Substitutions in a minibinder against a Rap1a/Tai family immunity protein

The target was a Rap1a/Tai family immunity protein from the Burkholderia cepacia complex.

Target sequence: MKRLLVSAMTATVCAQALAADGNELYGWLTSADPMTQMRALGYVQGVLDQDHFSGEAEKFLVAKGAPASPMKHVCRPNGQTGQQIVDIVRRELEQHPEDRTEPGAQIVWSAFVTAFPCRS

Starting binder sequence: SEILEKLANIISKIFVNSKSKNLAQELGSFFSQGFENEEEMLIAMAKYLIEKYEKEQPEKIEELKEILEELEQ

The two are predicted to dock like this:
Amino acid sequence: MKRLLVSAMTATVCAQALAADGNELYGWLTSADPMTQMRALGYVQGVLDQDHFSGEAEKFLVAKGAPASPMKHVCRPNGQTGQQIVDIVRRELEQHPEDRTEPGAQIVWSAFVTAFPCRS
Amino acid sequence: SEILEKLANIISKIFVNSKSKNLAQELGSFFSQGFENEEEMLIAMAKYLIEKYEKEQPEKIEELKEILEELEQ
Repeated sequence: MKRLLVSAMTATVCAQALAADGNELYGWLTSADPMTQMRALGYVQGVLDQDHFSGEAEKFLVAKGAPASPMKHVCRPNGQTGQQIVDIVRRELEQHPEDRTEPGAQIVWSAFVTAFPCRS
Repeated sequence: SEILEKLANIISKIFVNSKSKNLAQELGSFFSQGFENEEEMLIAMAKYLIEKYEKEQPEKIEELKEILEELEQ
């Protein structure tokens, strides 16, 4: 029993660490606590960094002969600040509260691919 | 601790205005280090920002230095 309880607690912690939903992300983004806001900034920026890496990796594979993927990517203008990035995500969550049960990473990516699609 | 709140606020403002390509790594490394308390982490963040962001955000770095000096009294 104690071994099963430890395993269950470990699994629960891992699942919570893997996914934040839009409700949690919105709470972070609207918190008055600067530490919580910095955690949200890191989360949002990490999602965008992963998209950038994935897009660069796809370009490399296509140059080597792989077929182009239908996956869309984000093409941000240079010089966006963390404040602009956070504001875009916060506004998306405010305008679409019905989507807050979706994964936070999906919400961030969707907001940015819509706002800053890659042309062509 | 009002001075600690001021420190957290200016650190947050510097990070949200950052144009660093490594911002997620920078923030992730501090939150993952296992500091004993929030003050210790904020002081470490402040010293890092002074070293790395003085040219990018000189006015905010000067404010950060003043707050850090006040805290260390």

All structures and binding effects here were computed predictions, and none was measured.

Round 1 tried L27Y, and with it the binder was predicted to hold the target far more loosely than the starting design did. L27, in the binder's second helix, had packed against target M38, L41 and G42, whereas the variant could not be placed on the target with confidence. Tyrosine may have been too bulky, or its hydroxyl too polar, for that nonpolar patch.

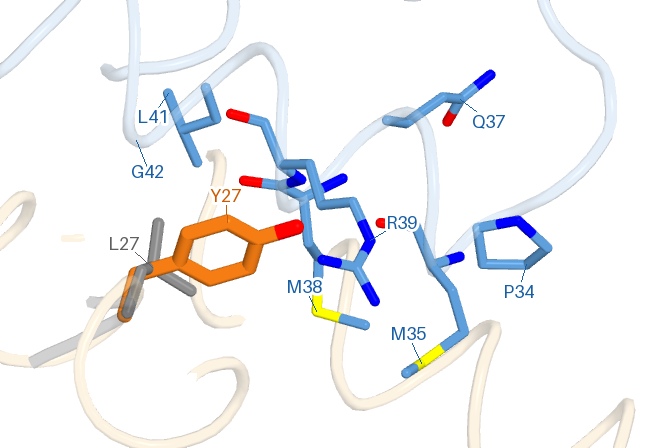
L27Y laid onto the earlier pose near target M38, L41 and G42, with the old side chain gray, the new one orange and target residues blue. Throughout, dashed lines are the polar contacts of just the one model drawn; the text counts only contacts that most of the models share.

In round 2, adding N17Y/E38W was expected to make binding much weaker. Binder N17, on the first helix, had only grazed target T81, while E38, on the third, had rested against target M35. No reliable pose emerged with the two large aromatics, and either could have been responsible.

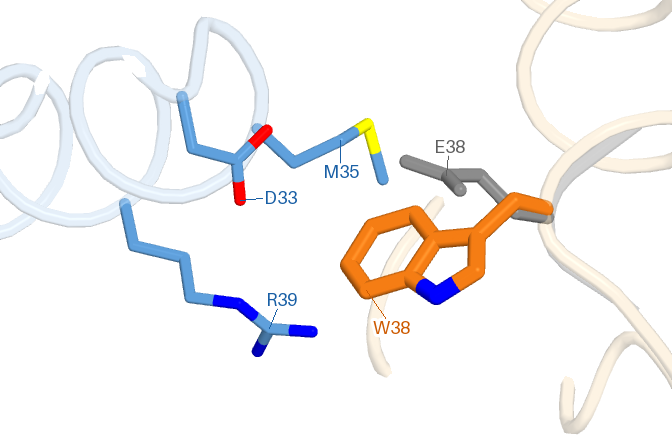
E38W laid onto the earlier pose, with target D33, M35 and R39.

Round 3 tested L42I, whose predicted binding strength was far higher than the starting design's. This third-helix position packed against target M35 both before and after. Binder M45 gained contact with M35, while F31 lost it, and I11 and L27 lost contact with target M38. Isoleucine branches closer to the backbone than leucine and may have settled the helices differently, but the contacts did not explain so large a gain. L42I became the running best.

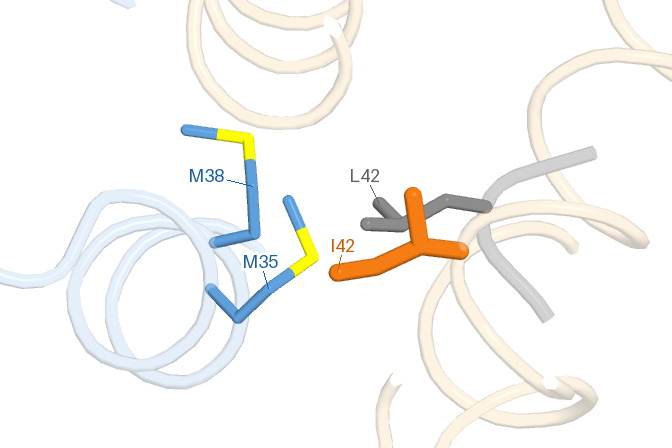
L42I with target M35 and M38.

Round 4 brought E38N/I42Y, and computed binding deteriorated sharply. Binder E38 had touched target M35 while sitting near the like-charged target D33. Asparagine removed that charge but made no steady contact. Y42 still reached M35 and binder F31 regained it, but binder M41 lost M35 and A8 lost target P34. The larger ring may have disturbed the packing, though its effect could not be separated from that of E38N.

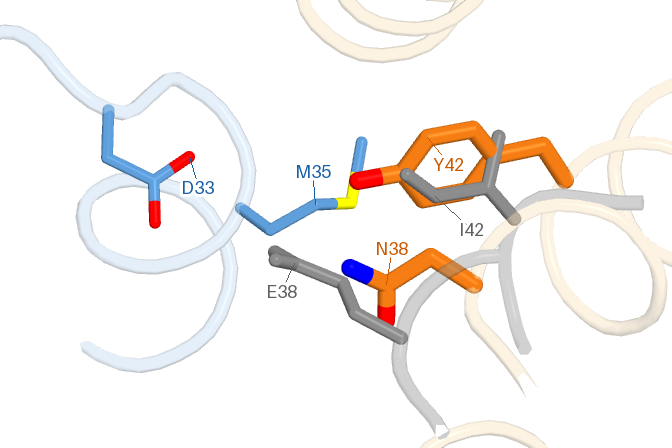
E38N/I42Y with target D33 and M35.

The K21M variant of round 5 was predicted to associate much less readily than the running best. K21, in the binder's second helix, had no steady target contact, yet methionine there left the pose uncertain. Trading a charge for an exposed hydrophobic group may have been unfavorable, but the contacts offered no explanation.

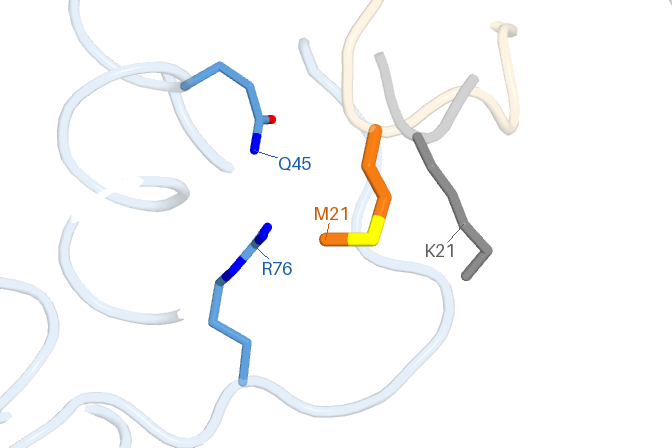
K21M laid onto the earlier pose, with target Q45 and R76.

Once L27T/E38V went in for round 6, the modelled binding was far looser. Binder L27 had covered target L41 and G42, E38 had touched M35, and the variant gave no dependable pose. Threonine and valine both branch next to the backbone and suit helices less well than the residues they replaced. Together with round 1, this hinted that leucine's size and nonpolar character suited position 27, although E38V could also have caused the drop.

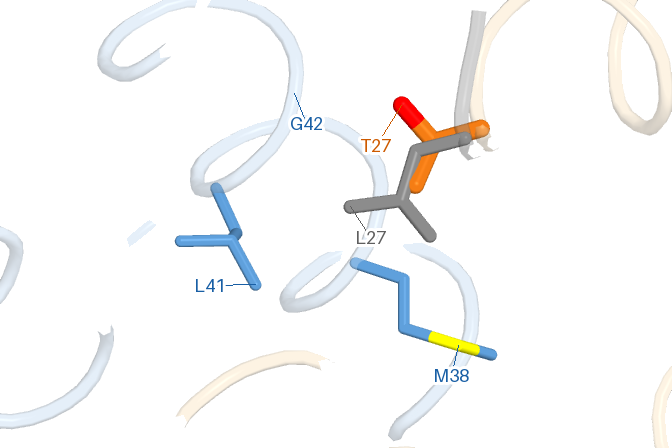
L27T with target M38, L41 and G42.

Round 7 added F15L/E38D, which was expected to weaken binding greatly. F15, on the binder's first helix, had packed against target M38, and no convincing complex was found after the change. Leucine gave up the flat ring that can pack well against methionine, while aspartate kept the negative charge near target D33 on a shorter side chain. Either might have mattered.

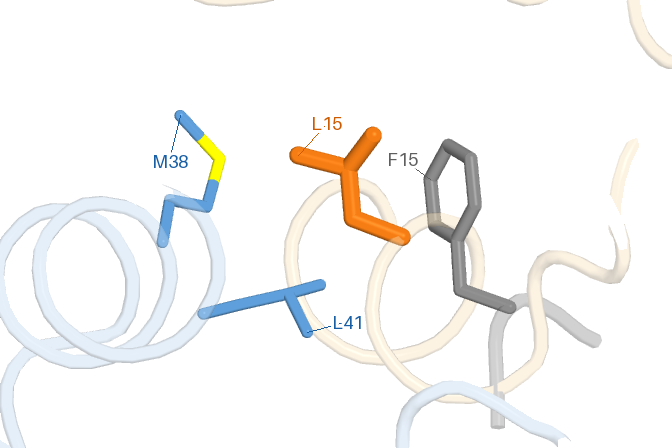
F15L with target M38 and L41.

For Q25R in round 8, predicted binding strength was far below the running best. Q25, on the binder's second helix, had no steady contact with the target, and the arginine variant had no trustworthy pose. The contacts did not account for this result.

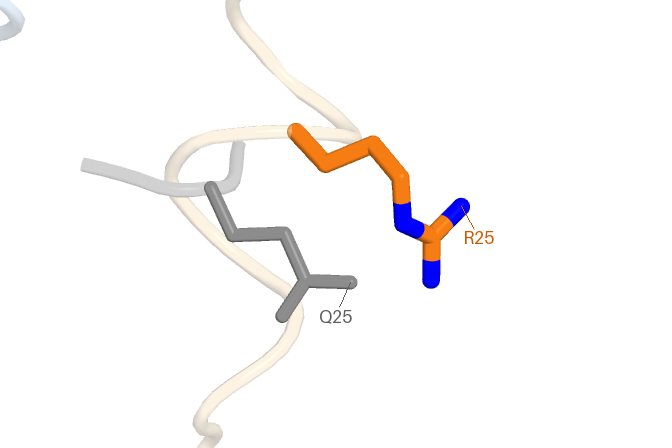
Q25R, with no target residue close enough to be drawn.

Round 9 was F15W, and computed binding fell steeply. The contact between binder F15 and target M38 gave way to an uncertain pose. Tryptophan kept the aromatic character, so the likelier difficulty was fitting its larger ring among the neighboring side chains of this particular design.

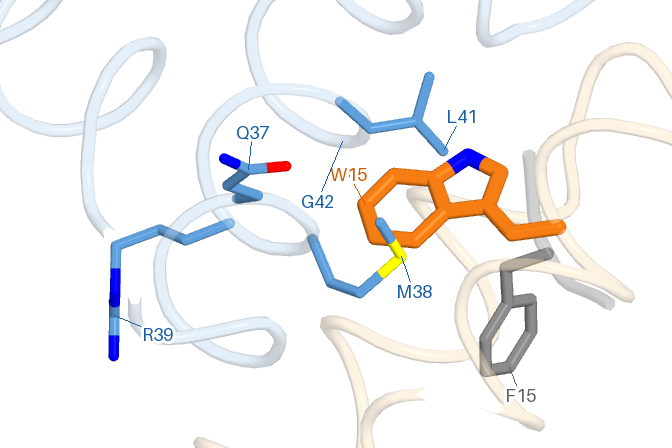
F15W laid onto the earlier pose, with target Q37, M38, R39, L41 and G42.

The S12L variant of round 10 was predicted to associate about as readily as the running best. Binder S12, in the first helix, had touched target P34 and M38, and leucine reached Q37 as well. Binder I11 and M45 also picked up M38, and F31 picked up M35. A nonpolar side chain looked like a reasonable match for proline and methionine, but the extra contacts brought no clear gain, so the L42I design stayed.

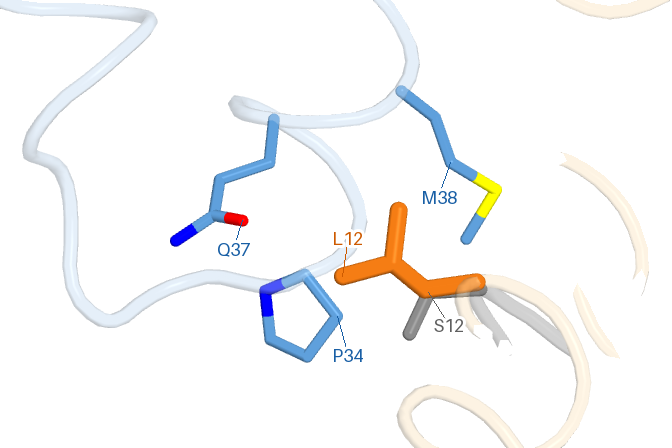
S12L with target P34, Q37 and M38.

With L23F in round 11, the binder was predicted to bind far more loosely. L23, on its second helix, had packed against target L41, and the phenylalanine variant could not be positioned reliably. Both residues are hydrophobic, which suggested a problem with the size or shape of the rigid ring.

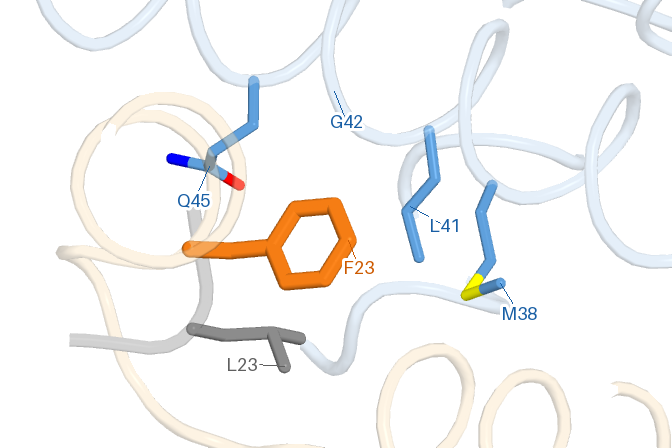
L23F with target M38, L41, G42 and Q45.

In round 12, adding F15W/V16L was expected to make binding tighter. Where binder F15 had touched only target M38, W15 spread across M38, L41 and G42. Glycine has no side chain, so it plausibly left room for a broad ring to lie against the target helix. At binder position 16, leucine traded valine's contact with M38 for one with L41, keeping the packing on target Q83 and the backbone hydrogen bonds to G82 and Q83.

The pose also shifted. Binder L23 and L27 left the L41/G42 patch, N9 met target P34, I11 met M38, and E5 came close to the like-charged target D33. The first helix had thus taken over a surface previously covered by the second. Since F15W alone had fared badly, V16L apparently allowed the tryptophan to fit, though V16L was never tested alone. Both were carried forward with L42I.

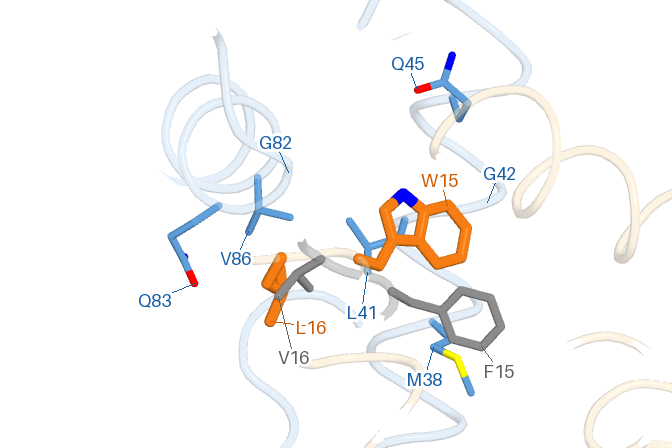
F15W/V16L with target M38, L41, G42, Q45, G82 and Q83.

Round 13 tested E5Q/S12L, and its predicted binding strength was higher than the running best's. Glutamine at binder position 5, early in the first helix, replaced the likely repulsion from target D33 with a hydrogen bond to it, and also packed against P34. Binder S12 had touched only target M38 in this pose, whereas L12 covered P34, Q37 and M38. S12L had made little difference in round 10, which might point to E5Q, but the pose had since moved and neither could be given sole credit. Both joined the running best.

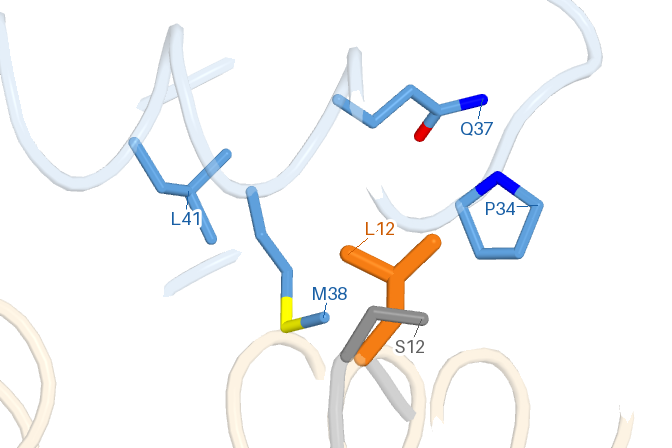
S12L with target P34, Q37, M38 and L41.

Round 14 was Q5Y/L12A, and computed binding deteriorated badly. Binder Y5 still packed against target P34, but its hydrogen bond went to the backbone of target A32 instead of to D33. A12 only brushed P34, Q37 and M38, which leucine had covered. The thinner packing and the lost D33 bond were both plausible causes.

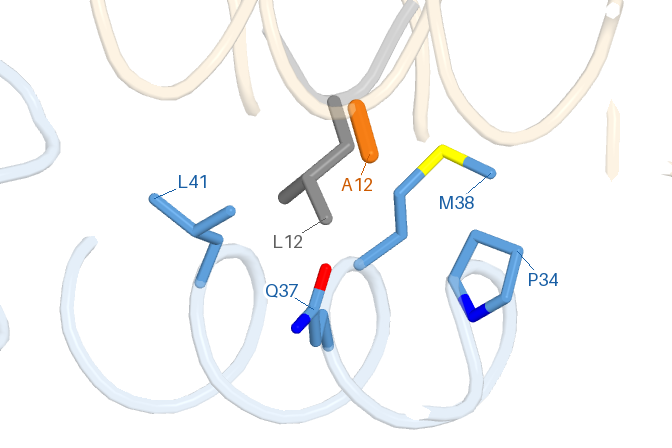
L12A with target P34, Q37, M38 and L41.

The S18T variant of round 15 was predicted to associate about as readily as the running best. This residue, in the loop after the binder's first helix, made a backbone-to-backbone hydrogen bond with target G82 in both designs, which probably explained why an extra methyl group mattered little. Binder I42 gained contact with target M38, without clear benefit. S18 was kept.

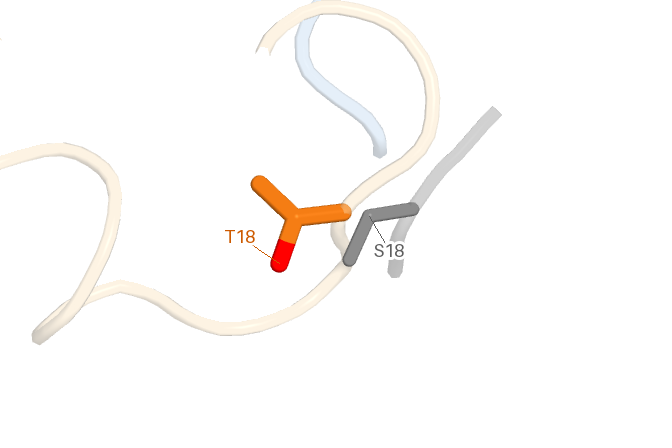
S18T, with no target residue close enough to be drawn.

Once W15F/L71F was introduced in round 16, predicted binding was far looser. Binder F15 touched only target M38, and L23 and L27 returned to the L41/G42 patch that tryptophan had occupied. The binder also lost the hydrogen bonds from Q5 to target D33 and from K21 to the backbone of target R76, along with N9's packing on P34. Position 71, in the binder's fourth helix, had no steady target contact with either residue. Losing the tryptophan therefore seemed the likelier cause, although an indirect effect of L71F could not be excluded.

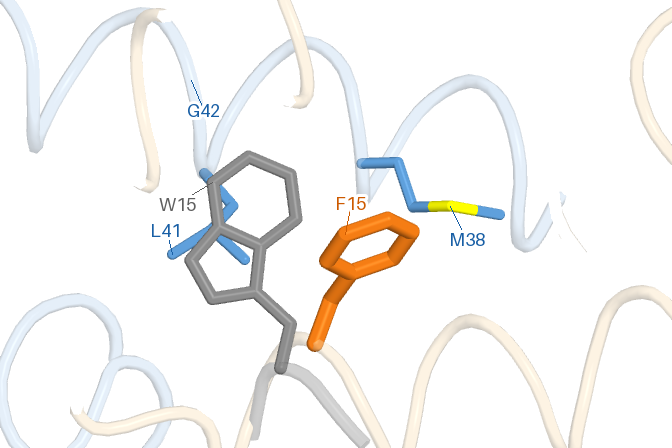
W15F with target M38, L41 and G42.

The best design overall was the one from round 13, carrying E5Q/S12L/F15W/V16L/L42I, and it was predicted to bind far better than the start, with a confidently modelled interface.

Final binder sequence: SEILQKLANIILKIWLNSKSKNLAQELGSFFSQGFENEEEMIIAMAKYLIEKYEKEQPEKIEELKEILEELEQ

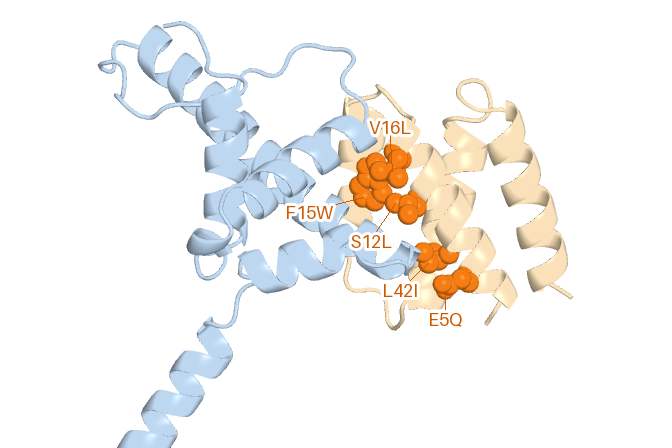
The final complex, with the target pale blue, the binder pale orange and the side chains that differ from the start as orange spheres.

What the predictions favored was close, mostly nonpolar coverage of target P34, M35, M38, L41 and G42. The binder's first helix supplied much of it, with tryptophan at 15 across M38, L41 and G42, paired with leucine at 16, and leucine at 12 over P34, Q37 and M38, supported by A8, N9 and I11. Binder F31 lay against target M38 and R39, and isoleucine at 42, against M35, was strongly preferred to leucine.

Around that patch, the favored design used polar contacts. Neutral glutamine at binder position 5 bonded to target D33, and the backbone at 16 and 18 bonded to the target's G82/Q83 segment, with serine or threonine acceptable at 18. Binder K19 packed against target G79 and T81, and K21 bonded to N78 and the backbone of R76 despite sharing the arginine's charge. Binder E38 touched target M35 and formed a salt bridge with R39. Every variant that replaced it fared poorly, though always with a second substitution.

The predictions argued against tryptophan at 15 with valine still at 16, and, less directly, against an acid facing target D33 at position 5 or smaller residues at 12 and 15 in the final pose. In the earlier pose they also disfavored the aromatics tried at binder positions 23 and 27, as well as K21M and Q25R, so even positions with no steady contact were not safe to change freely.